Editing a minibinder against a CpXC domain protein

The target is a CpXC domain-containing protein from Acetobacterium.

Target sequence: MATKKTIMRTCPECGAYFNVEAYEMVNATLDQAIREEVIFGRIFDFTCPVCGHRFRSPYSTAYKEMEKEYIIFLDLDDATDNCDEMISEEELIENQIKETQALFPTYRIRVVHDMMDLIEKIHIFSAGLNDKIITYLGYKIKDDVTLKMKTAKPPIQVNKALFDSLRGKEGQINFGLLSTSPKPIFVTTPTRDYEYLLKKSPLRHQFEEAEGLYQIDEGWAAGIDKVLIA

Starting binder sequence: QKDKFGYLIIIFDSEILEKIKNGEVVTPEDLEEFFIIINDPDSKKRDRAIDFLEELIEDPKELKDLDESVERFMHRQKSYLDYFR

Structure prediction before any mutation:
Amino acid sequence: MATKKTIMRTCPECGAYFNVEAYEMVNATLDQAIREEVIFGRIFDFTCPVCGHRFRSPYSTAYKEMEKEYIIFLDLDDATDNCDEMISEEELIENQIKETQALFPTYRIRVVHDMMDLIEKIHIFSAGLNDKIITYLGYKIKDDVTLKMKTAKPPIQVNKALFDSLRGKEGQINFGLLSTSPKPIFVTTPTRDYEYLLKKSPLRHQFEEAEGLYQIDEGWAAGIDKVLIA
Amino acid sequence: QKDKFGYLIIIFDSEILEKIKNGEVVTPEDLEEFFIIINDPDSKKRDRAIDFLEELIEDPKELKDLDESVERFMHRQKSYLDYFR
């Protein structure tokens, strides 16, 4: 079941200020329909009661799947807005992590700061994949394609390569490029590249779970290449 | 450059995807518009691209899965493009 909260929003079109119902926690095991609402970002969509303008306004929340033993905290610097306690955002998140570790010691815990990263992690974990490896692959793909997309007419700015799905008989890992392109751009790489990183690469130990490491993003991935130099 | 991974870049055109869904004749020339390959340095990139397209045409499940990926990603992409406004 989902835990809910009330938050305040300002309509970006007319400036009206109103209350909306939002999720404090989403448990996709107990509410199977909610997973789709999260993946399509609909839990972040609101309709202004004054002018009818529809808009997307992400907020801090958490998403878990009990059977896959993971939880993802989305921290957008507003987690304390409905908290009566005088604590920092960092302290609140740390307390939630400690509570999770105490109740669910086998859970994989992640913290993300972007709705798109939340959705990506859900896809990665639903596919039963190691998100450290996928994040590293996405980083390498983005790094390589950025130069090519700058030569497009008009130039395409690439923000991220986000995991989408596993595809094909031969095992392809499908990434979507978050970019300024009006058309969807996907990049596929063979699952063999993932398996190499998992089993054979000199980097393979960098992809193991580590205590206290919850933020697995492009910044983290960029640091992995520096290990090869050392 | 031993650290580079092999991959395919695919740009989807909804017209070609609709032809496949409807069972309309799709030529090899129609399907070539799906592909840009950056890190596959030789003719093997075309072989990989052709294999992918053949799976897409021959397997209705792969076509359905691709269509769902496109729908999911268009929702993600719209949010990103709105950020630049």
């Amino acid at each position: 079941m989902a835990t809910k909260k009330t938050i305040m929003r300002t309509c970006p079109e007319c400036g009206a200020y109103f209350n909306v119902e939002a999720y404090e926690m989403v448990n996709a095991t107990l509410d199977q329909a909610i997973r789709e609402e999260v993946i399509f970002g609909r839990i972040f969509d609101f309709t202004c009661p004054v002018c009818g303008h529809r808009f997307r306004s992400p907020y801090s929340t958490a998403y878990k799947e009990m059977e896959k033993e993971y939880i993802i905290f989305l921290d957008l610097d507003d987690a304390t807005d409905n908290c009566d306690e005088m604590i920092s955002e960092e302290e609140l998140i740390e307390n939630q992590i400690k509570e999770t570790q105490a109740l669910f010691p086998t859970y994989r815990i992640r913290v993300v700061h972007d709705m798109m990263d939340l959705i990506e992690k859900i896809h990665i974990f639903s596919a039963g994949l190691n998100d450290k490896i996928i994040t590293y692959l996405g980083y390498k793909i983005k790094d390589d394609v950025t130069l090519k997309m700058k030569t497009a007419k008009p130039p395409i700015q690439v923000n991220k390569a986000l995991f989408d799905s596993l595809r094909g008989k031969e095992g392809q890992i499908n990434f979507g490029l978050l970019s300024t392109s009006p058309k969807p751009i996907f990049v596929t790489t063979p699952t063999r590249d993932y398996e190499y990183l998992l089993k054979k690469s000199p980097l393979r130990h960098q992809f193991e779970e580590a205590e206290g490491l919850y933020q697995i993003d492009e910044g983290w991935a960029a640091g992995i290449d520096k290990v090869l130099i050392a | 450059q031993k650290d580079k991974f092999g991959y395919l870049i695919i740009i989807f055109d909804s017209e070609i995807l609709e032809k496949i869904k409807n069972g309309e004749v799709v030529t090899p020339e129609d399907l070539e518009e799906f592909f840009i390959i950056i890190n596959d340095p030789d003719s093997k990139k075309r072989d990989r691209a052709i294999d992918f397209l053949e799976e897409l045409i021959e397997d209705p499940k792969e076509l359905k899965d691709l269509d769902e990926s496109v729908e999911r990603f268009m929702h993600r992409q719209k949010s990103y493009l709105d950020y630049f406004r």

Every structure and outcome here is a computed prediction, untested by experiment.

Variant 1. What happens if we change the binder's phenylalanine 12 to methionine, arginine 48 to glutamine, phenylalanine 73 to alanine and methionine 74 to arginine? Prediction: a far better binder, and the new parent. Met12, just past the first strand, keeps its contacts with target Pro184 and Phe186. On the fourth helix, Ala73 gives up target Gly176 and Leu177 but touches Pro184 and Phe186, while Arg74 only grazes Pro184. Gln48 loses a faint contact with target Pro190. These contacts do not explain the gain, and no single edit can claim it.

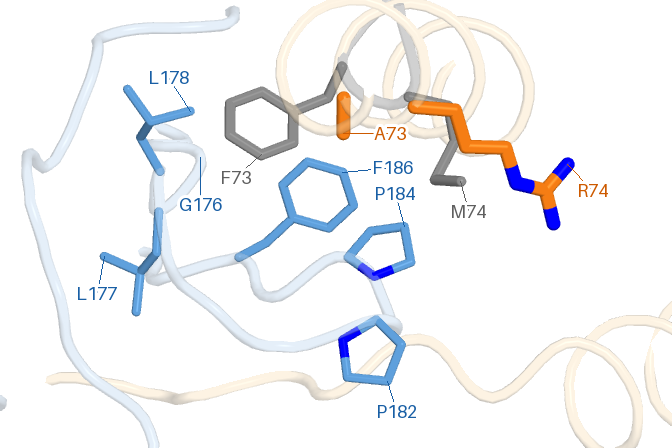
Phenylalanine 73 to alanine and methionine 74 to arginine near target Gly176, Pro184 and Phe186, with old side chains gray, new ones orange and target residues blue. Here and below, any dashes link polar atoms that lie close in one sampled model; some don't hold up in repeat predictions, and the text doesn't count them.

Variant 2. Can the binder take isoleucine 11 to alanine, in its first strand, with glutamine 77 to asparagine, in its fourth helix? Prediction: a far poorer binder, with no reliable placement on the target. In the parent, Ile11 rests against target Lys183 and Ile185, and Gln77 hydrogen-bonds to the backbone of Ser179 and Ser181. Shorter side chains may fail to reach these partners.

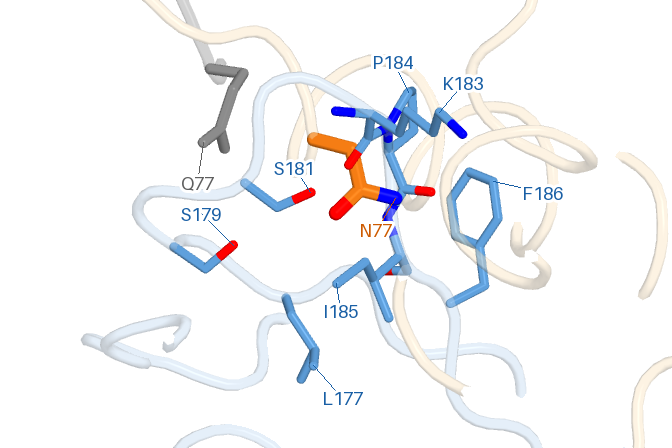
Glutamine 77 to asparagine, overlaid on the parent's pose, near target Ser179 and Ser181.

Variant 3. What about phenylalanine 5 to leucine, in the binder's opening loop, with glutamate 55 to isoleucine, in its third helix? Prediction: little change, so the parent stays. Leu5 trades target Leu137, Asp193 and Leu197 for Lys140 and Ile141. Ile55 cannot make the glutamate's hydrogen bond to the backbone of target Lys169. Neither the ring nor that bond appears essential.

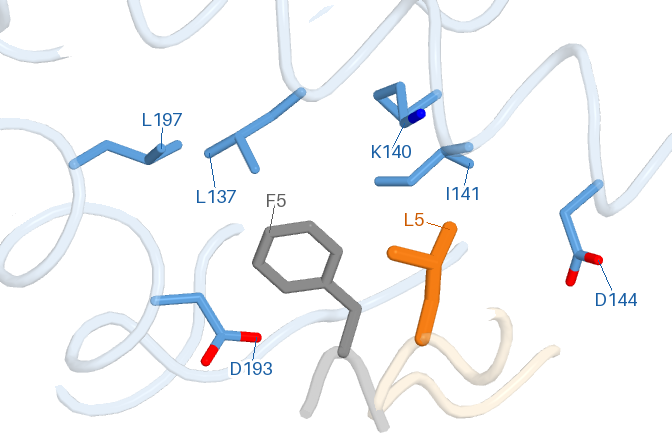
Phenylalanine 5 to leucine near target Leu137, Lys140, Ile141 and Leu197.

Variant 4. Suppose we change the binder's isoleucine 37 to glycine and alanine 73 to leucine? Prediction: the pair is expected to help, and this becomes the parent. Loop position 37 has no lasting target contact either way. Leu73 keeps target Pro184 and Phe186 and adds Gly176, plausibly filling that nonpolar patch better. Elsewhere, binder Phe5 gains target Tyr136 and Lys140, while binder Ile38 loses its contacts, so the glycine may matter too.

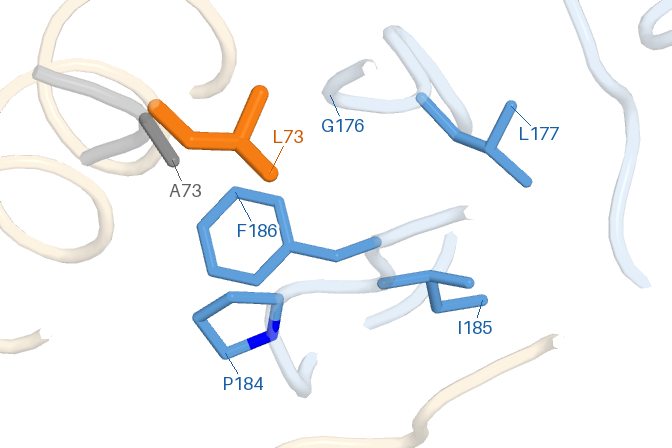
Alanine 73 to leucine near target Gly176, Pro184 and Phe186.

Variant 5. How does the binder fare with lysine 2 to glutamine, leucine 56 to methionine, glutamate 62 to lysine and valine 70 to alanine? Prediction: it is a poorer binder. Glu62, on the fourth helix, forms a salt bridge with target Arg167 and hydrogen-bonds to the backbone of Gly168. Lys62 merely brushes both and sets like charges together, a likely cost. Met56 loses a slight contact with Arg167, Ala70 still meets target Phe186, and position 2 stays clear of the target.

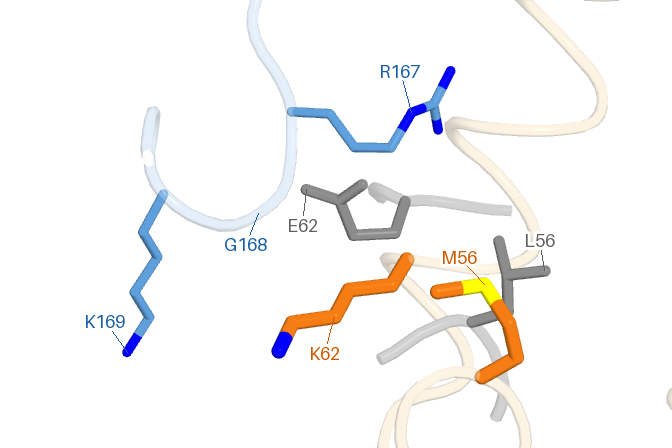
Glutamate 62 to lysine and leucine 56 to methionine near target Arg167, Gly168 and Lys169.

Variant 6. What follows from methionine 12 to phenylalanine, leucine 31 to isoleucine, glutamine 77 to asparagine and leucine 81 to asparagine in the binder? Prediction: these edits are expected to hurt badly. On the fourth helix, Asn77 touches target Leu178 and keeps the bond to Ser179 but misses Ser181, and polar Asn81 lets go of Thr180. Phe12 loses target Phe186, while position 31 remains outside the interface. Several losses may be adding up.

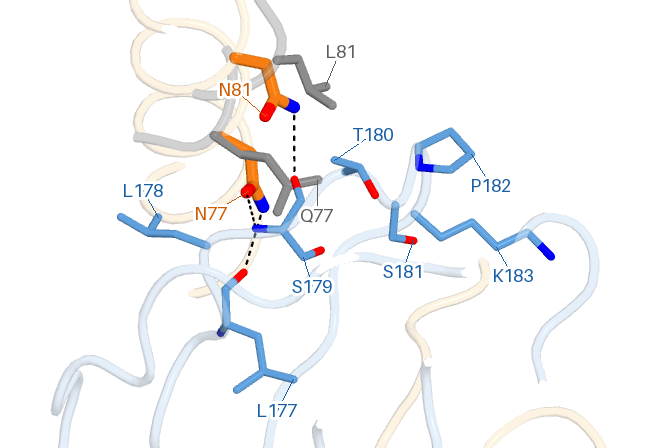
Glutamine 77 to asparagine and leucine 81 to asparagine near target Leu178, Ser179, Thr180 and Ser181.

Variant 7. Does the binder benefit from methionine 12 to tyrosine with aspartate 65 to glutamate? Prediction: no, it is a poorer binder. Tyr12 holds target Pro184 but loses Phe186; perhaps a rigid ring adapts less well than methionine in this parent. Position 65, on the fourth helix, only skims target Arg167 with either acid.

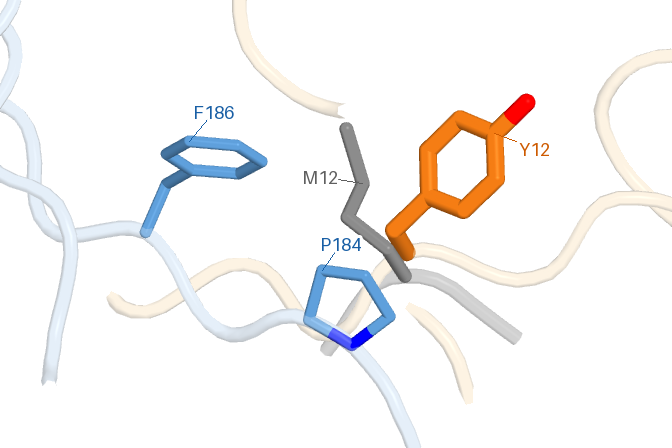
Methionine 12 to tyrosine beside target Pro184 and Phe186.

Variant 8. Now consider the binder's aspartate 13 to leucine, glutamate 62 to threonine, serine 69 to glycine and leucine 73 to tyrosine: what do they do? Prediction: they are expected to hurt greatly, leaving no trustworthy bound arrangement. The edits remove the acids that pair with target Lys183 and Arg167, and the hydroxyl that bonds to Asp164. Glycine may also loosen the fourth helix, and tyrosine may crowd target Phe186. We cannot separate these effects.

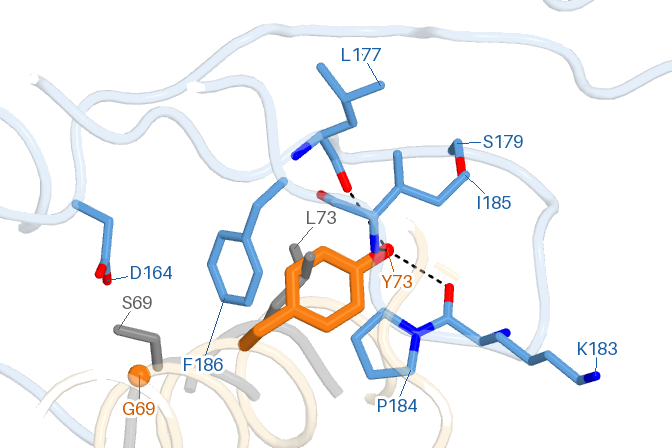
Leucine 73 to tyrosine and serine 69 to glycine near target Asp164, Pro184 and Phe186.

Variant 9. What if the binder's leucine 8 goes to threonine and tyrosine 80 to isoleucine? Prediction: a much poorer binder results. Thr8 preserves the first strand's backbone hydrogen bond with target Thr188. On the fourth helix, Ile80 keeps target Asn159 and Leu178 but loses Ser179. The broad ring may cover this surface better, although that modest loss leaves the size of the drop unexplained.

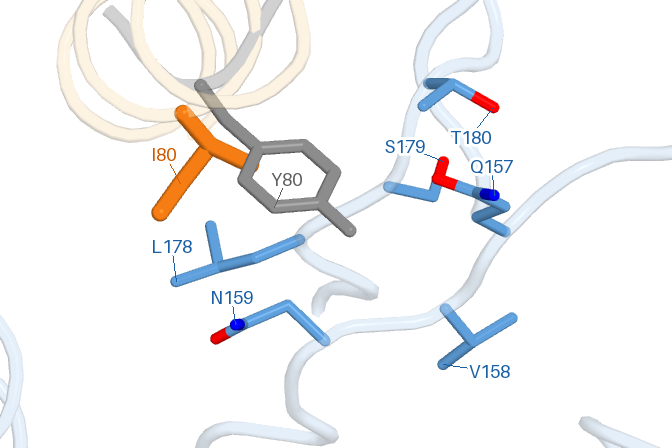
Tyrosine 80 to isoleucine near target Asn159, Leu178 and Ser179.

Variant 10. How do isoleucine 10 to proline and methionine 12 to leucine affect the binder? Prediction: binding is expected to suffer greatly. Pro10 retains a backbone bond with target Phe186 and lies against it, but proline lacks an amide hydrogen and usually strains a strand. Leu12 keeps its backbone bond with target Pro184 yet no longer nestles against that residue. Either edit could be responsible.

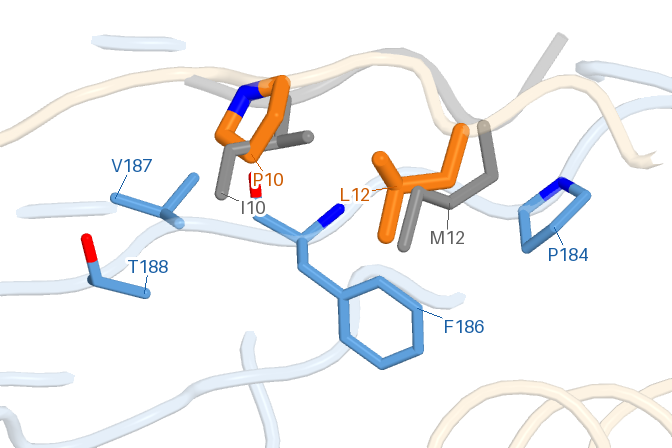
Isoleucine 10 to proline and methionine 12 to leucine near target Pro184, Phe186 and Thr188.

Variant 11. What comes of isoleucine 9 to valine, in the binder's first strand, with phenylalanine 84 to isoleucine, near its end? Prediction: about as good a binder as the parent, which we keep. Val9 exchanges firm contact with target Val145 for light touches there and nearby. Ile84 leaves target Gln157 and Thr180, suggesting that the ring contributes little.

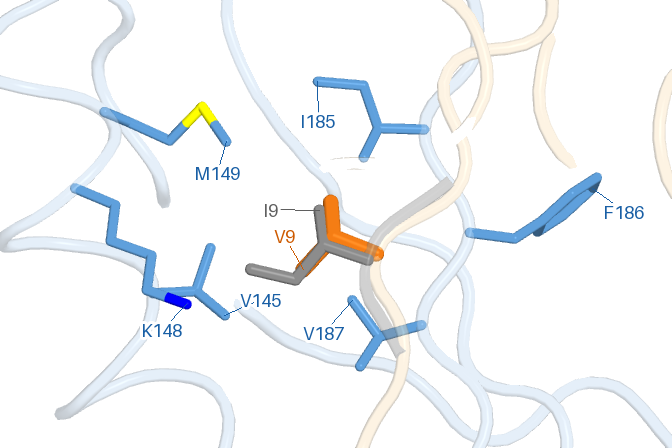
Isoleucine 9 to valine near target Val145, Met149 and Val187.

Variant 12. Where do glutamine 1 to tyrosine, aspartate 3 to phenylalanine, phenylalanine 5 to arginine and leucine 66 to glutamate leave the binder? Prediction: far poorer, and it cannot be placed with confidence. The parent's Phe5 lies among target Tyr136, Leu137, Lys140, Asp193 and Leu197, and its Leu66 against Arg167 and Phe186. Charges probably suit these partly greasy sites badly. Positions 1 and 3 have little or no target contact to lose.

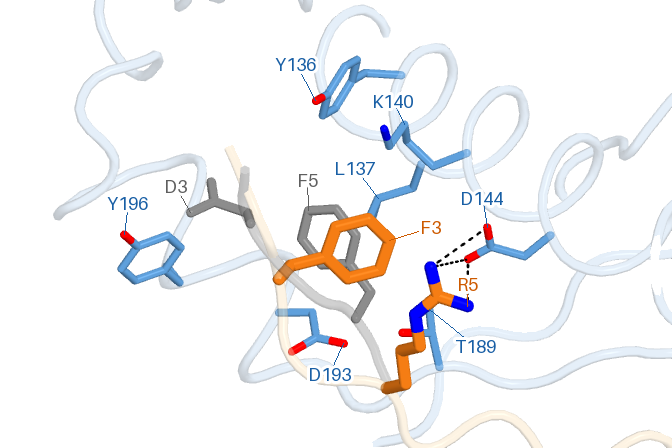
Phenylalanine 5 to arginine and aspartate 3 to phenylalanine near target Tyr136, Leu137, Asp193 and Tyr196.

Variant 13. What is the effect of the binder's leucine 8 to alanine and glutamate 55 to alanine? Prediction: the pair is expected to hurt. Ala8 keeps the backbone bond with target Thr188, and Ala55 has only a loose contact with Gly168, where glutamate sat closely. Since variant 3 tolerates losing Glu55, suspicion falls on position 8, though its contacts offer no reason.

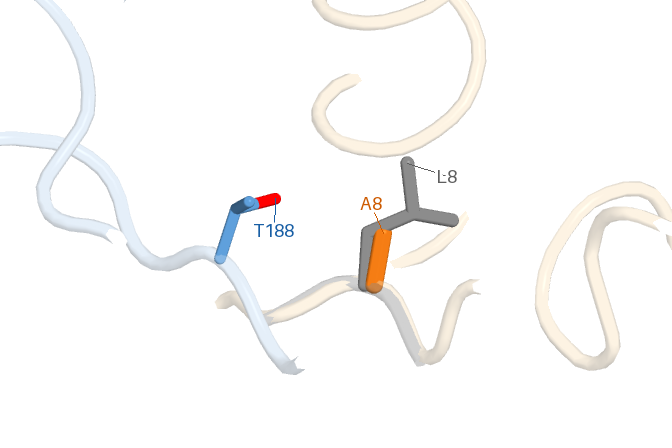
Leucine 8 to alanine beside target Thr188.

Variant 14. And leucine 8 to isoleucine with methionine 12 to phenylalanine in the binder? Prediction: this is a far poorer binder. Ile8 still pairs with target Thr188, while Phe12 again loses Phe186. Binder Leu66 also slips from target Arg167. The starting design's Phe12 does reach Phe186, so the ring's fit probably depends on the surrounding binder residues.

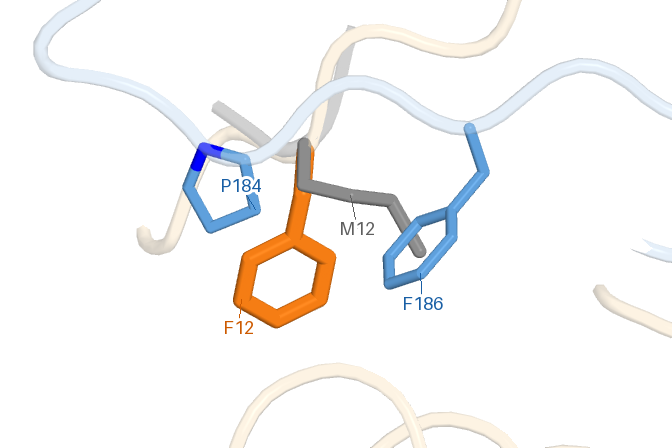
Methionine 12 to phenylalanine beside target Pro184 and Phe186.

Variant 15. How does the binder respond to isoleucine 11 to methionine and aspartate 13 to glutamate? Prediction: the edits are expected to hurt. Met11 still meets target Lys183 and Ile185, and Glu13 keeps the salt bridge with Lys183, so local contacts do not account for it. Farther away, binder Leu66 loses target Phe186 and binder His75 loses target Arg56, which may reflect a small shift in the fit.

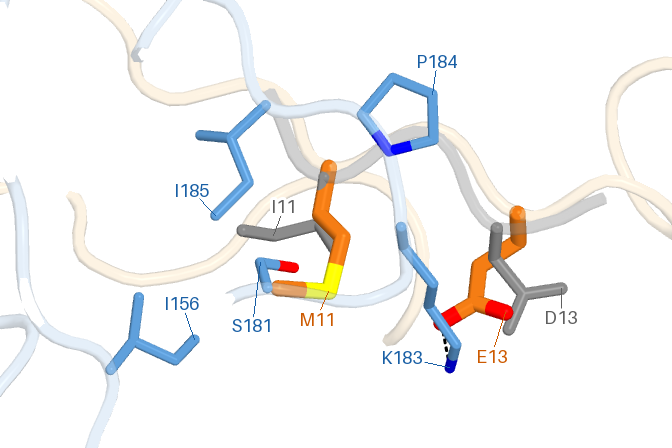
Isoleucine 11 to methionine and aspartate 13 to glutamate near target Lys183 and Ile185.

Variant 16. What do we get from the binder's phenylalanine 5 to leucine with arginine 74 to glutamine? Prediction: no real difference, and the parent stands. Leu5 keeps target Leu137 and Lys140 while giving up Tyr136, Asp193 and Leu197, so a smaller nonpolar residue again seems sufficient. Gln74 touches target Pro184 as arginine does, suggesting that the charge is dispensable.

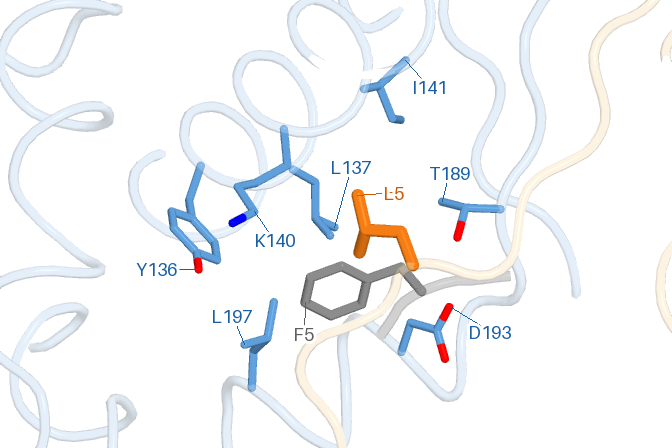
Phenylalanine 5 to leucine near target Tyr136, Leu137, Lys140 and Leu197.

The best design is variant 4, a far better predicted binder than the start, with a confidently modelled interface. It carries Met12, Gly37, Gln48, Leu73 and Arg74.

Final binder sequence: QKDKFGYLIIIMDSEILEKIKNGEVVTPEDLEEFFIGINDPDSKKRDQAIDFLEELIEDPKELKDLDESVERLRHRQKSYLDYFR

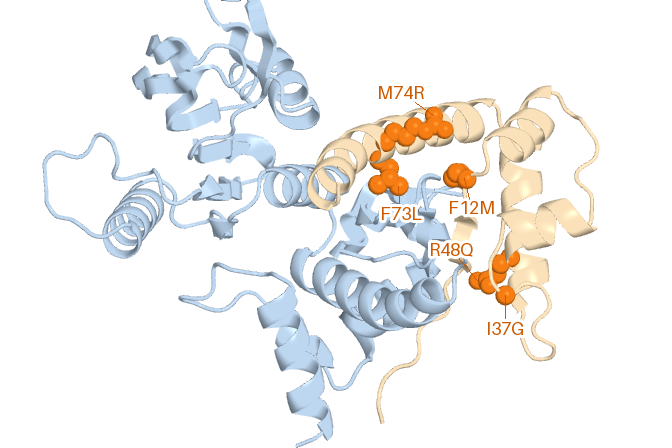
The final complex, with the target pale blue, the binder pale orange and side chains that differ from the start as orange spheres.

So what does this target want? The predictions favor a binder whose residues 8 to 12 pair, backbone to backbone, with target Thr188, Phe186 and Pro184, using Leu8, Ile10, Ile11 and a flexible Met12. Alongside, they favor a helix that covers target Phe186 with nonpolar side chains at 66, 70 and 73. Around that core, they favor acids at binder positions 13 and 62 for target Lys183 and Arg167, Ser69 for Asp164, and Gln77, Tyr80 and Leu81 for the stretch from Leu178 to Ser181. Binder position 5 accepts phenylalanine or leucine, and positions 9, 55, 74 and 84 allow some latitude.

The predictions weigh against proline in the binder's strand, replacing Leu8, rings at 12 in this design, shortening Gln77, a positive charge at 62, and charges at 5 or 66. Because every variant combines edits, each of these preferences remains an inference.